Q: The target is a YCII-related domain-containing protein from Actinomycetes, possibly just one domain of it: MRYMILISTDADAAKQWDEDPTVFDDAHRRLSIELQRTGELVDGNELDPDDATVIGTHRGQVLSMRGPFTEGVEVVGGYYVVDVAAQERAVEIAGMLAETRFSPVEIRRLMH

The starting antibody Fv, numbered sequentially along each chain, is: VH: QVQLVQSGAEVKKPGASVKVSCKASGYTYTRRGLHWVRQAPGQGLEWMGEIYPQAGTTNYNEKFKSRVTMTRDTSTSTVYMELSSLRSEDTAVYYCARRDAQFSLDLWGQGTTVTVSS VL: DIQMTQSPSSLSASVGDRVTITCRASQGIYNFLAWYQQKPGKAPKLLIYSISKLHTGVPSRFSGSGSGTDFTFTISSLQPEDIATYYCQQDVDYPATFGQGTKLEIK

The predicted pose of the binder on its target:
Amino acid sequence: MRYMILISTDADAAKQWDEDPTVFDDAHRRLSIELQRTGELVDGNELDPDDATVIGTHRGQVLSMRGPFTEGVEVVGGYYVVDVAAQERAVEIAGMLAETRFSPVEIRRLMH
Amino acid sequence: QVQLVQSGAEVKKPGASVKVSCKASGYTYTRRGLHWVRQAPGQGLEWMGEIYPQAGTTNYNEKFKSRVTMTRDTSTSTVYMELSSLRSEDTAVYYCARRDAQFSLDLWGQGTTVTVSS
Amino acid sequence: DIQMTQSPSSLSASVGDRVTITCRASQGIYNFLAWYQQKPGKAPKLLIYSISKLHTGVPSRFSGSGSGTDFTFTISSLQPEDIATYYCQQDVDYPATFGQGTKLEIK
Repeated sequence: MRYMILISTDADAAKQWDEDPTVFDDAHRRLSIELQRTGELVDGNELDPDDATVIGTHRGQVLSMRGPFTEGVEVVGGYYVVDVAAQERAVEIAGMLAETRFSPVEIRRLMH
Repeated sequence: QVQLVQSGAEVKKPGASVKVSCKASGYTYTRRGLHWVRQAPGQGLEWMGEIYPQAGTTNYNEKFKSRVTMTRDTSTSTVYMELSSLRSEDTAVYYCARRDAQFSLDLWGQGTTVTVSS
Repeated sequence: DIQMTQSPSSLSASVGDRVTITCRASQGIYNFLAWYQQKPGKAPKLLIYSISKLHTGVPSRFSGSGSGTDFTFTISSLQPEDIATYYCQQDVDYPATFGQGTKLEIK
């Protein structure tokens, strides 16, 4: 089963990064190594928090707007796609990230 | 527009020190590490170490650890690499570079030539 | 330290040729492998990261492959502007290390 792990960021998370950035980089490196050893890593990337465009329709007209779709202050800053035996493994993987201690990490199952 | 701009060429005598600067411009000062890589004339690339500009945290290649110091000035978005007890084999071009989240050096300064001669 | 060994050290090829450069690591490096292009008198430029992913703006004639300790960089159809020295690099563990470089010339 494949899951997307969505990593959010906000001002509080950025402050924690500034106190000890090596903890975050080390956790990402260790996670990448584990997922490659087990064959569970499908994809991962960092997302530009400043470059989002929203396309929608209002009263039959297509609208294009800058900024994230969500109304919250949290912005998706990165993701992993993992191929795992069960959701419990995807939760375990997300728990290995340093970000999980300070900001939301969301897990969604891929339909295909 | 996004760039790393380094200080100018330096000529030094053996036993002296050199301090090279690297200023980030055209982008928000980030949490990503800035790395120093040197290249002797006609030679390959050699990693010297890294600094996280915001936190000031450093990691040095053991080869240089006794002679290298990396510092920063957050008010000017500038990092510095200082190499002491210079020898003729320290003659090289010194690059600063930004490491991305994929552990690759995605943005490079123009390089600073340091010549060590008597 | 992880040793990165490139082959060949230099290479001469014609415009339109397929060019292949190899890189061998002294131990497994997973996908912590990048390829850089350096033109004379210029700083290196990232071409490929994570073995096979093209950096933004890099032409599709450049590609990378490999796994474990053995990696390959390919230019599918050599262009005149590809005259450069090419370096592989690992960053799985400190210190990050580079291959010795492959100098590519056009016949």

A: Every structure and binding outcome here comes from a computational model, with nothing measured experimentally.

Q: What do light-chain N31P and Y49T do?

A: Predicted affinity falls sharply. Light-chain Asn31 hydrogen-bonds to the target's Gln36 and packs against it, while light-chain Tyr49 only grazes the target's Asn45. The mutant has no reliable pose. Proline lacks both the side-chain amide and the backbone NH, making it the likelier culprit, though the two mutations aren't separated.

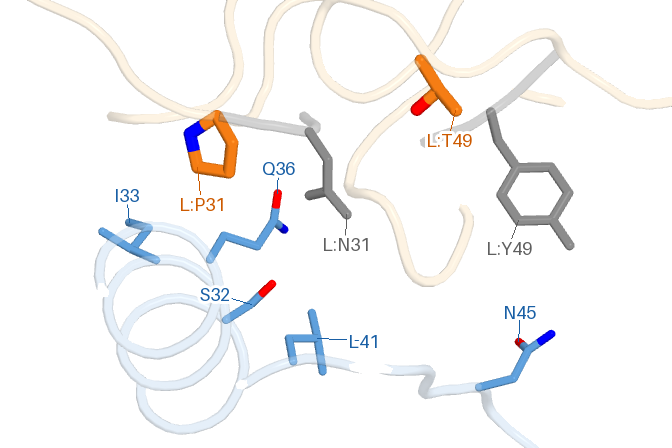
Light-chain N31P and Y49T near the target's Gln36 and Asn45, with old side chains gray, new ones orange and target residues blue. Only one of the repeated predictions is pictured each time, with dashes for its possible hydrogen bonds; some don't hold up in repeat predictions, and the text doesn't count them.

Q: What about heavy-chain Y29N with light-chain D93E?

A: This candidate is more likely to bind, by the model, and becomes the current lead. Neither position touches the target consistently before or after, so the contacts don't explain the gain.

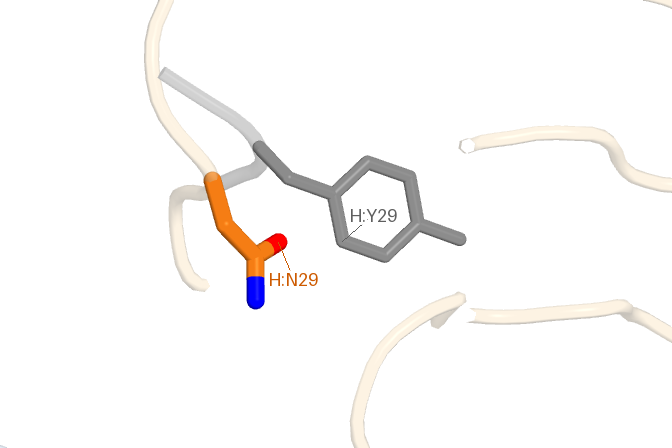
Heavy-chain Y29N, with no target residue close enough to draw.

Q: And adding heavy-chain Y27M and R32D with light-chain Y30R?

A: Binding becomes far less likely, by the model, which cannot place the antibody with confidence. In the current lead, heavy-chain Tyr27 has no lasting contact, but heavy-chain Arg32 forms a salt bridge with the target's Glu46, which aspartate would probably repel. Light-chain Tyr30 lies against the target's Ile33, Gln36 and Arg37, where arginine could put two positive charges together.

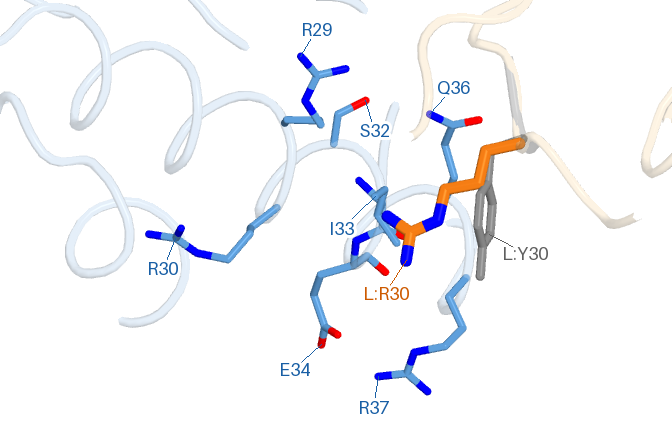
Light-chain Y30R laid onto the earlier design's pose, near the target's Ile33, Gln36 and Arg37.

Q: How do heavy-chain A55E and Q102R fare with light-chain K53R?

A: Predicted affinity falls steeply. In the current lead, heavy-chain Ala55 rests on the target's Pro21, heavy-chain Gln102 hydrogen-bonds to the target's Gly44 backbone, and light-chain Lys53 pairs with the target's Asp43. Glutamate may be unwelcome near the acidic residues preceding Pro21, but without a dependable pose the cause stays open.

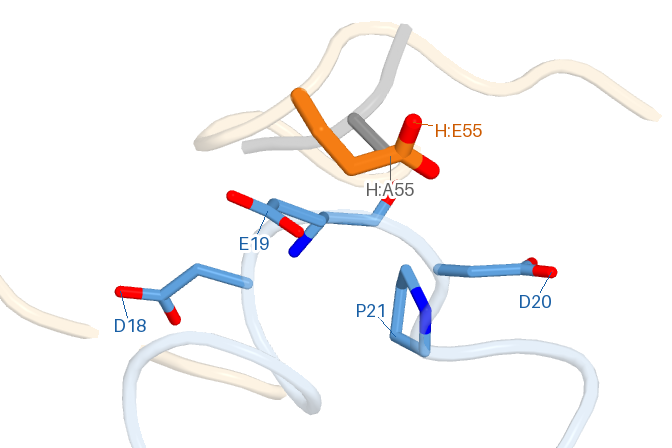
Heavy-chain A55E beside the target's Asp18, Glu19, Asp20 and Pro21.

Q: What follows from heavy-chain R31G and light-chain F32H?

A: By the model, this candidate is much less likely to bind, and no convincing complex emerges. Heavy-chain Arg31 packs against the target's Trp17 and Asp18, and light-chain Phe32 against the target's Arg29 and Ile33. Glycine removes one side chain and histidine makes the other smaller and more polar, plausibly weakening both patches.

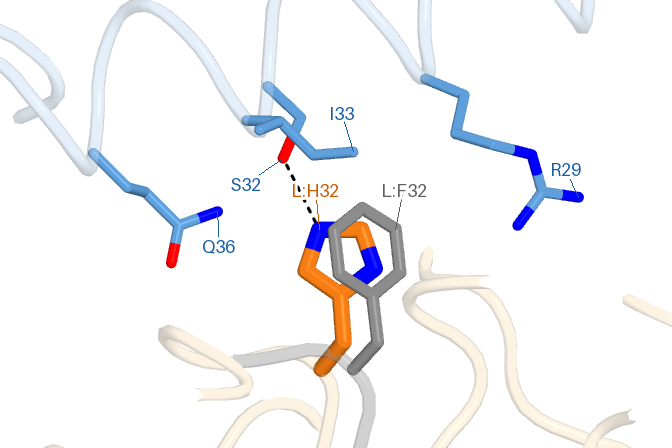
Light-chain F32H near the target's Arg29 and Ile33.

Q: What happens with heavy-chain R31Y and light-chain Y30F?

A: Predicted affinity falls. Heavy-chain Tyr31 keeps the contact with the target's Trp17 but loses Asp18, an acid better matched to arginine. Light-chain Phe30 covers the same target residues as tyrosine, which points tentatively to the heavy-chain mutation.

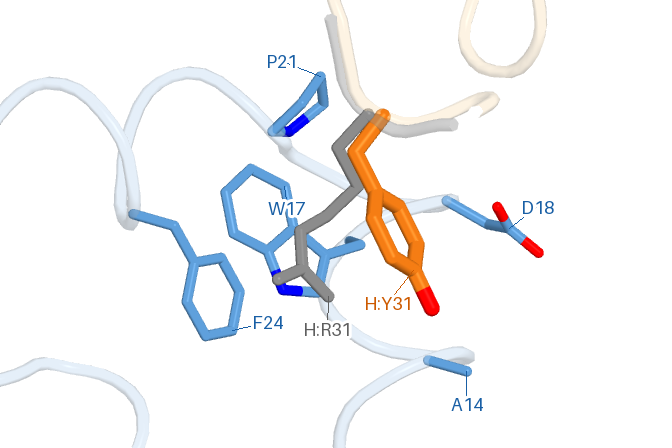
Heavy-chain R31Y near the target's Trp17 and Asp18.

Q: And heavy-chain R31S, R32L and Q102D together?

A: The antibody is less likely to bind, by the model, and docks differently. Heavy-chain Ser31 leaves the target's Trp17 and Asp18 and only brushes its Glu34, Arg89 and Glu92. Heavy-chain Leu32 has no steady partner in place of the target's Glu46, and heavy-chain Asp102 trades the target's Gly44 for a backbone hydrogen bond with its Arg30. Losing two positive charges and adding a negative one probably suits the original acidic patch poorly.

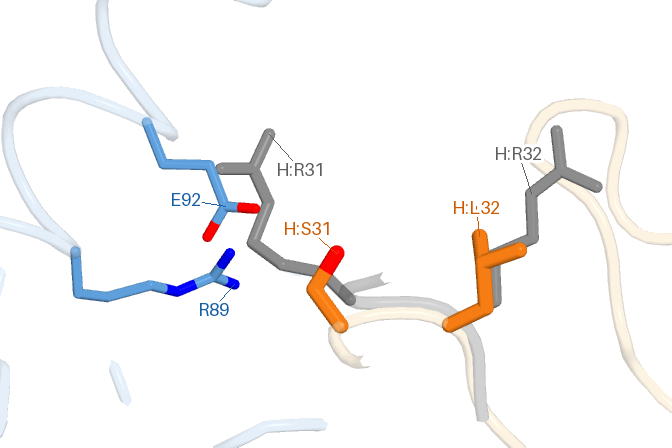
Heavy-chain R31S and R32L, with the old binder laid onto the new pose, near the target's Arg89 and Glu92.

Q: What if heavy-chain R31S comes with heavy-chain F103Y?

A: There is a fall in predicted affinity, despite new hydrogen bonds. Heavy-chain Ser31 bonds to the target's Trp17 but no longer reaches Asp18. Heavy-chain Tyr103 keeps phenylalanine's packing on the target's Arg29 and adds backbone bonds to Asp25 and Arg29. However, light-chain Tyr30 loses the target's Arg37 and light-chain Asp91 loses its salt bridge to the target's Arg29, which may outweigh the additions.

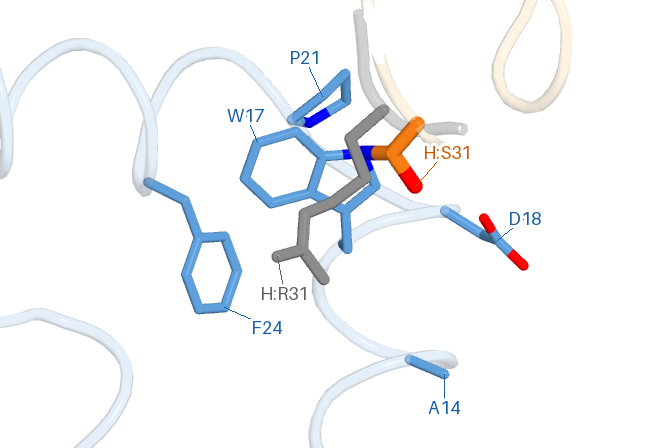
Heavy-chain R31S near the target's Trp17 and Asp18.

Q: What is the effect of heavy-chain R32H and Q102K with light-chain D91L?

A: Predicted affinity rises, and all three mutations carry forward into the current lead. Heavy-chain His32 replaces the salt bridge to the target's Glu46 with a hydrogen bond and packing. Heavy-chain Lys102 keeps the bond to the target's Gly44 backbone and also lies against Asn45. Light-chain Leu91 gives up the salt bridge to the target's Arg29 but retains a backbone hydrogen bond, and light-chain Val92 and Tyr94 now bond to that arginine too.

Elsewhere, heavy-chain Arg31 exchanges the target's Asp18 for Ala14, light-chain Lys53 loses the target's Asp43, and heavy-chain Arg99 no longer sits close to the like-charged target Arg29. Better packing and less repulsion may repay the lost salt bridges, but no single mutation can take the credit.

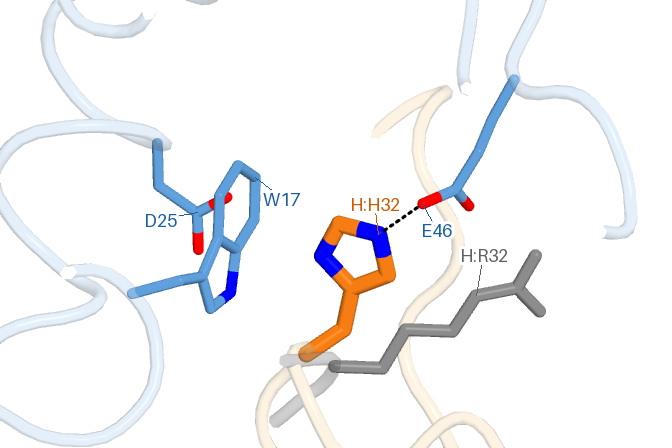
Heavy-chain R32H near the target's Trp17, Asp25 and Glu46.

Q: From there, what about heavy-chain N29D and F103W with light-chain Y30N?

A: The model makes binding far less likely. In the current lead, heavy-chain Asn29 now hydrogen-bonds to the target's Glu46, and aspartate turns that into a meeting of negative charges. Light-chain Asn30 keeps only the target's Ile33, losing Gln36 and Arg37. Heavy-chain Trp103 adds the target's His28 to its Arg29 contact, apparently too little to compensate.

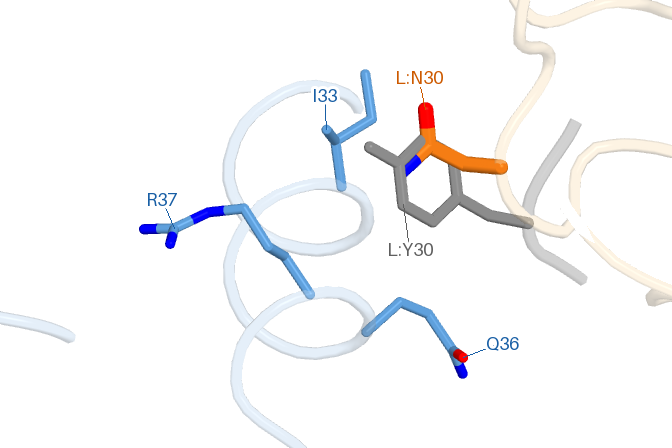
Light-chain Y30N near the target's Ile33, Gln36 and Arg37.

Q: How about heavy-chain R31Y and A101I with light-chain L91M?

A: Predicted affinity falls a long way. Heavy-chain Tyr31 stays on the target's Trp17, adding a backbone bond, but loses Ala14. Heavy-chain Ile101 reaches the target's His28 as well as Glu46, while light-chain Met91 loses the backbone bond to the target's Arg29. Light-chain Val92 leaves the target's Ile33, and light-chain Tyr30 swaps packing on the target's Arg37 for a hydrogen bond. Extra bulk at heavy-chain 101 may be nudging the light chain away.

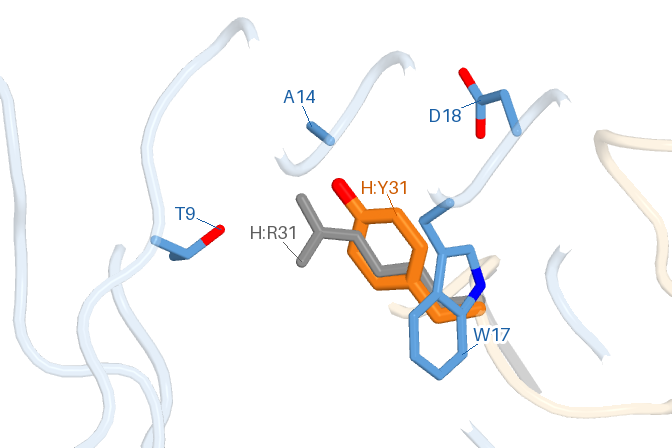
Heavy-chain R31Y near the target's Ala14 and Trp17.

Q: What comes of heavy-chain T28L with light-chain N31G and Y94F?

A: This combination is less likely to bind, by the model. Heavy-chain Leu28 loses only a glancing contact with the target's Asp50. Light-chain Gly31 keeps the backbone bond to the target's Gln36 but loses the other hydrogen bond and the packing. Light-chain Phe94 rests on the target's Arg29 without a hydroxyl to bond with it. These losses seem to outweigh new contacts from heavy-chain His32 to the target's Asp25 and light-chain Phe32 to the target's Ser32.

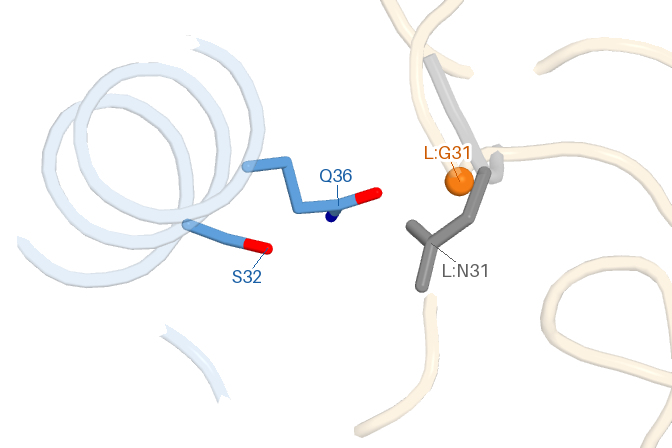
Light-chain N31G beside the target's Ser32 and Gln36.

Q: And heavy-chain T28A and F103W with light-chain Y30R?

A: Predicted affinity falls. Light-chain Arg30 holds the target's Gln36 and Arg37 but loses the hydrophobic Ile33, a plausible cost. Heavy-chain Ala28 drops the faint contact with the target's Asp50, and heavy-chain Trp103 again spans the target's His28 and Arg29. Gains elsewhere, including a salt bridge from heavy-chain Arg31 to the target's Asp18, don't rescue it.

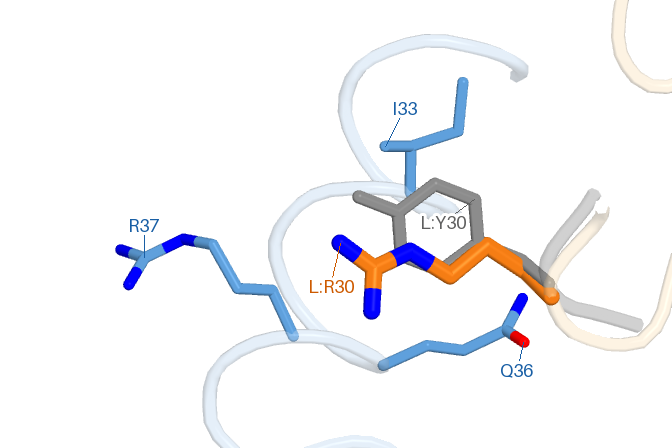
Light-chain Y30R near the target's Ile33, Gln36 and Arg37.

Q: What do heavy-chain A101S and K102G do alongside light-chain L91G?

A: By the model, they make the antibody less likely to bind. Heavy-chain Ser101 adds a hydrogen bond to the target's Glu46 backbone, but heavy-chain Gly102 loses the target's Gly44 and Asn45. Light-chain Gly91 keeps its backbone bond to the target's Arg29, yet light-chain Tyr94 lets go of that arginine and heavy-chain Arg99 sits near it again. Light-chain Lys53 regains the target's Asp43, but two glycines may leave the loops too loose.

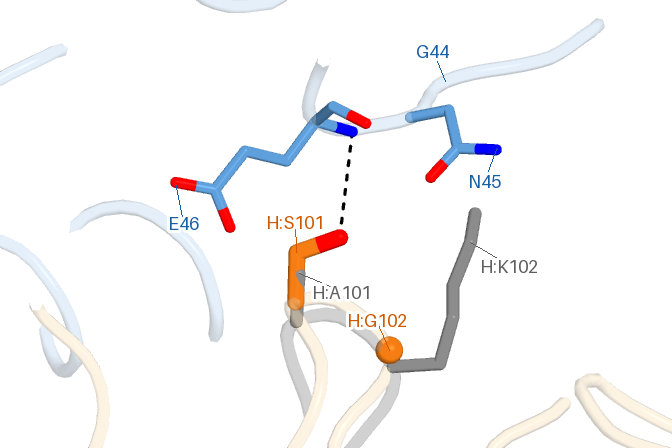
Heavy-chain A101S and K102G beside the target's Gly44, Asn45 and Glu46.

Q: What about heavy-chain R31T and A101V with light-chain L91Y?

A: The fall in predicted affinity is large. Heavy-chain Thr31 packs on and bonds to the target's Trp17 but misses Ala14. Heavy-chain Val101 and light-chain Tyr91 preserve their positions' contacts with the target's Glu46 and Arg29, respectively. Yet light-chain Tyr30, Val92 and Tyr94 lose their respective contacts with the target's Arg37, Ile33 and Arg29, suggesting that the larger side chains disturb the fit.

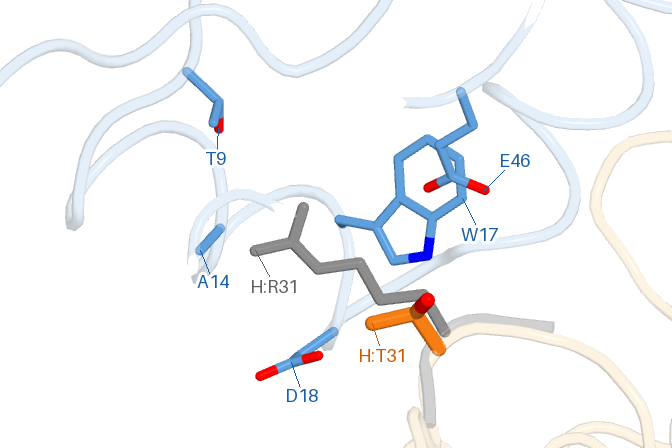
Heavy-chain R31T near the target's Ala14 and Trp17.

Q: Which design is best overall?

A: The one carrying heavy-chain Y29N, R32H and Q102K with light-chain D91L and D93E. By the model, it is far more likely to bind than the starting antibody, with moderate confidence in the interface. Its sequence is: VH: QVQLVQSGAEVKKPGASVKVSCKASGYTNTRHGLHWVRQAPGQGLEWMGEIYPQAGTTNYNEKFKSRVTMTRDTSTSTVYMELSSLRSEDTAVYYCARRDAKFSLDLWGQGTTVTVSS VL: DIQMTQSPSSLSASVGDRVTITCRASQGIYNFLAWYQQKPGKAPKLLIYSISKLHTGVPSRFSGSGSGTDFTFTISSLQPEDIATYYCQQLVEYPATFGQGTKLEIK

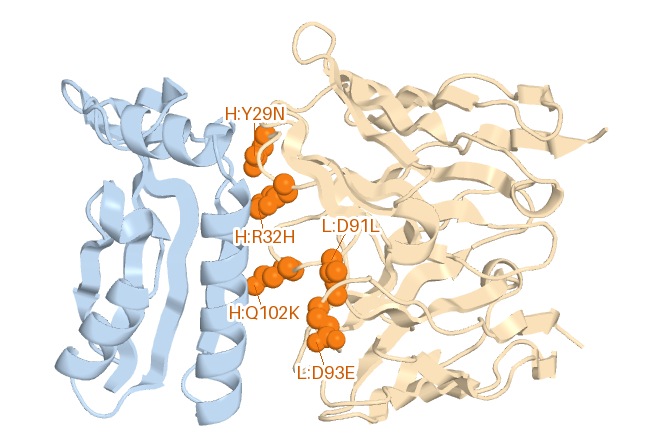
The final complex, with the target pale blue, the binder pale orange and side chains that differ from the start as orange spheres.

Q: What does this target want from a binder?

A: On the heavy chain, the predictions favor neutral hydrogen-bonding side chains, Asn29 and His32, at the target's Glu46, with small Ala101 alongside. They favor long, positive heavy-chain Arg31 on the target's Trp17 and heavy-chain Lys102 at its Gly44 and Asn45. Heavy-chain Tyr52 and Arg99, never varied, hold the target's Asp25, and heavy-chain Ala55 rests on its Pro21.

Along the target's helix from Arg29 to Arg37, they favor aromatic packing from heavy-chain Phe103 and light-chain Tyr30 and Phe32. Light-chain Asn31 supplies an amide for the target's Gln36, while the backbones of light-chain Leu91 and Val92 and the side chain of light-chain Tyr94 bond to the target's Arg29.

They argue against acids facing the target's Glu46, bulk at heavy-chain 101, nonaromatic residues at light-chain 30, and glycine or proline at contact positions. Since every candidate combines mutations, these preferences remain inferences.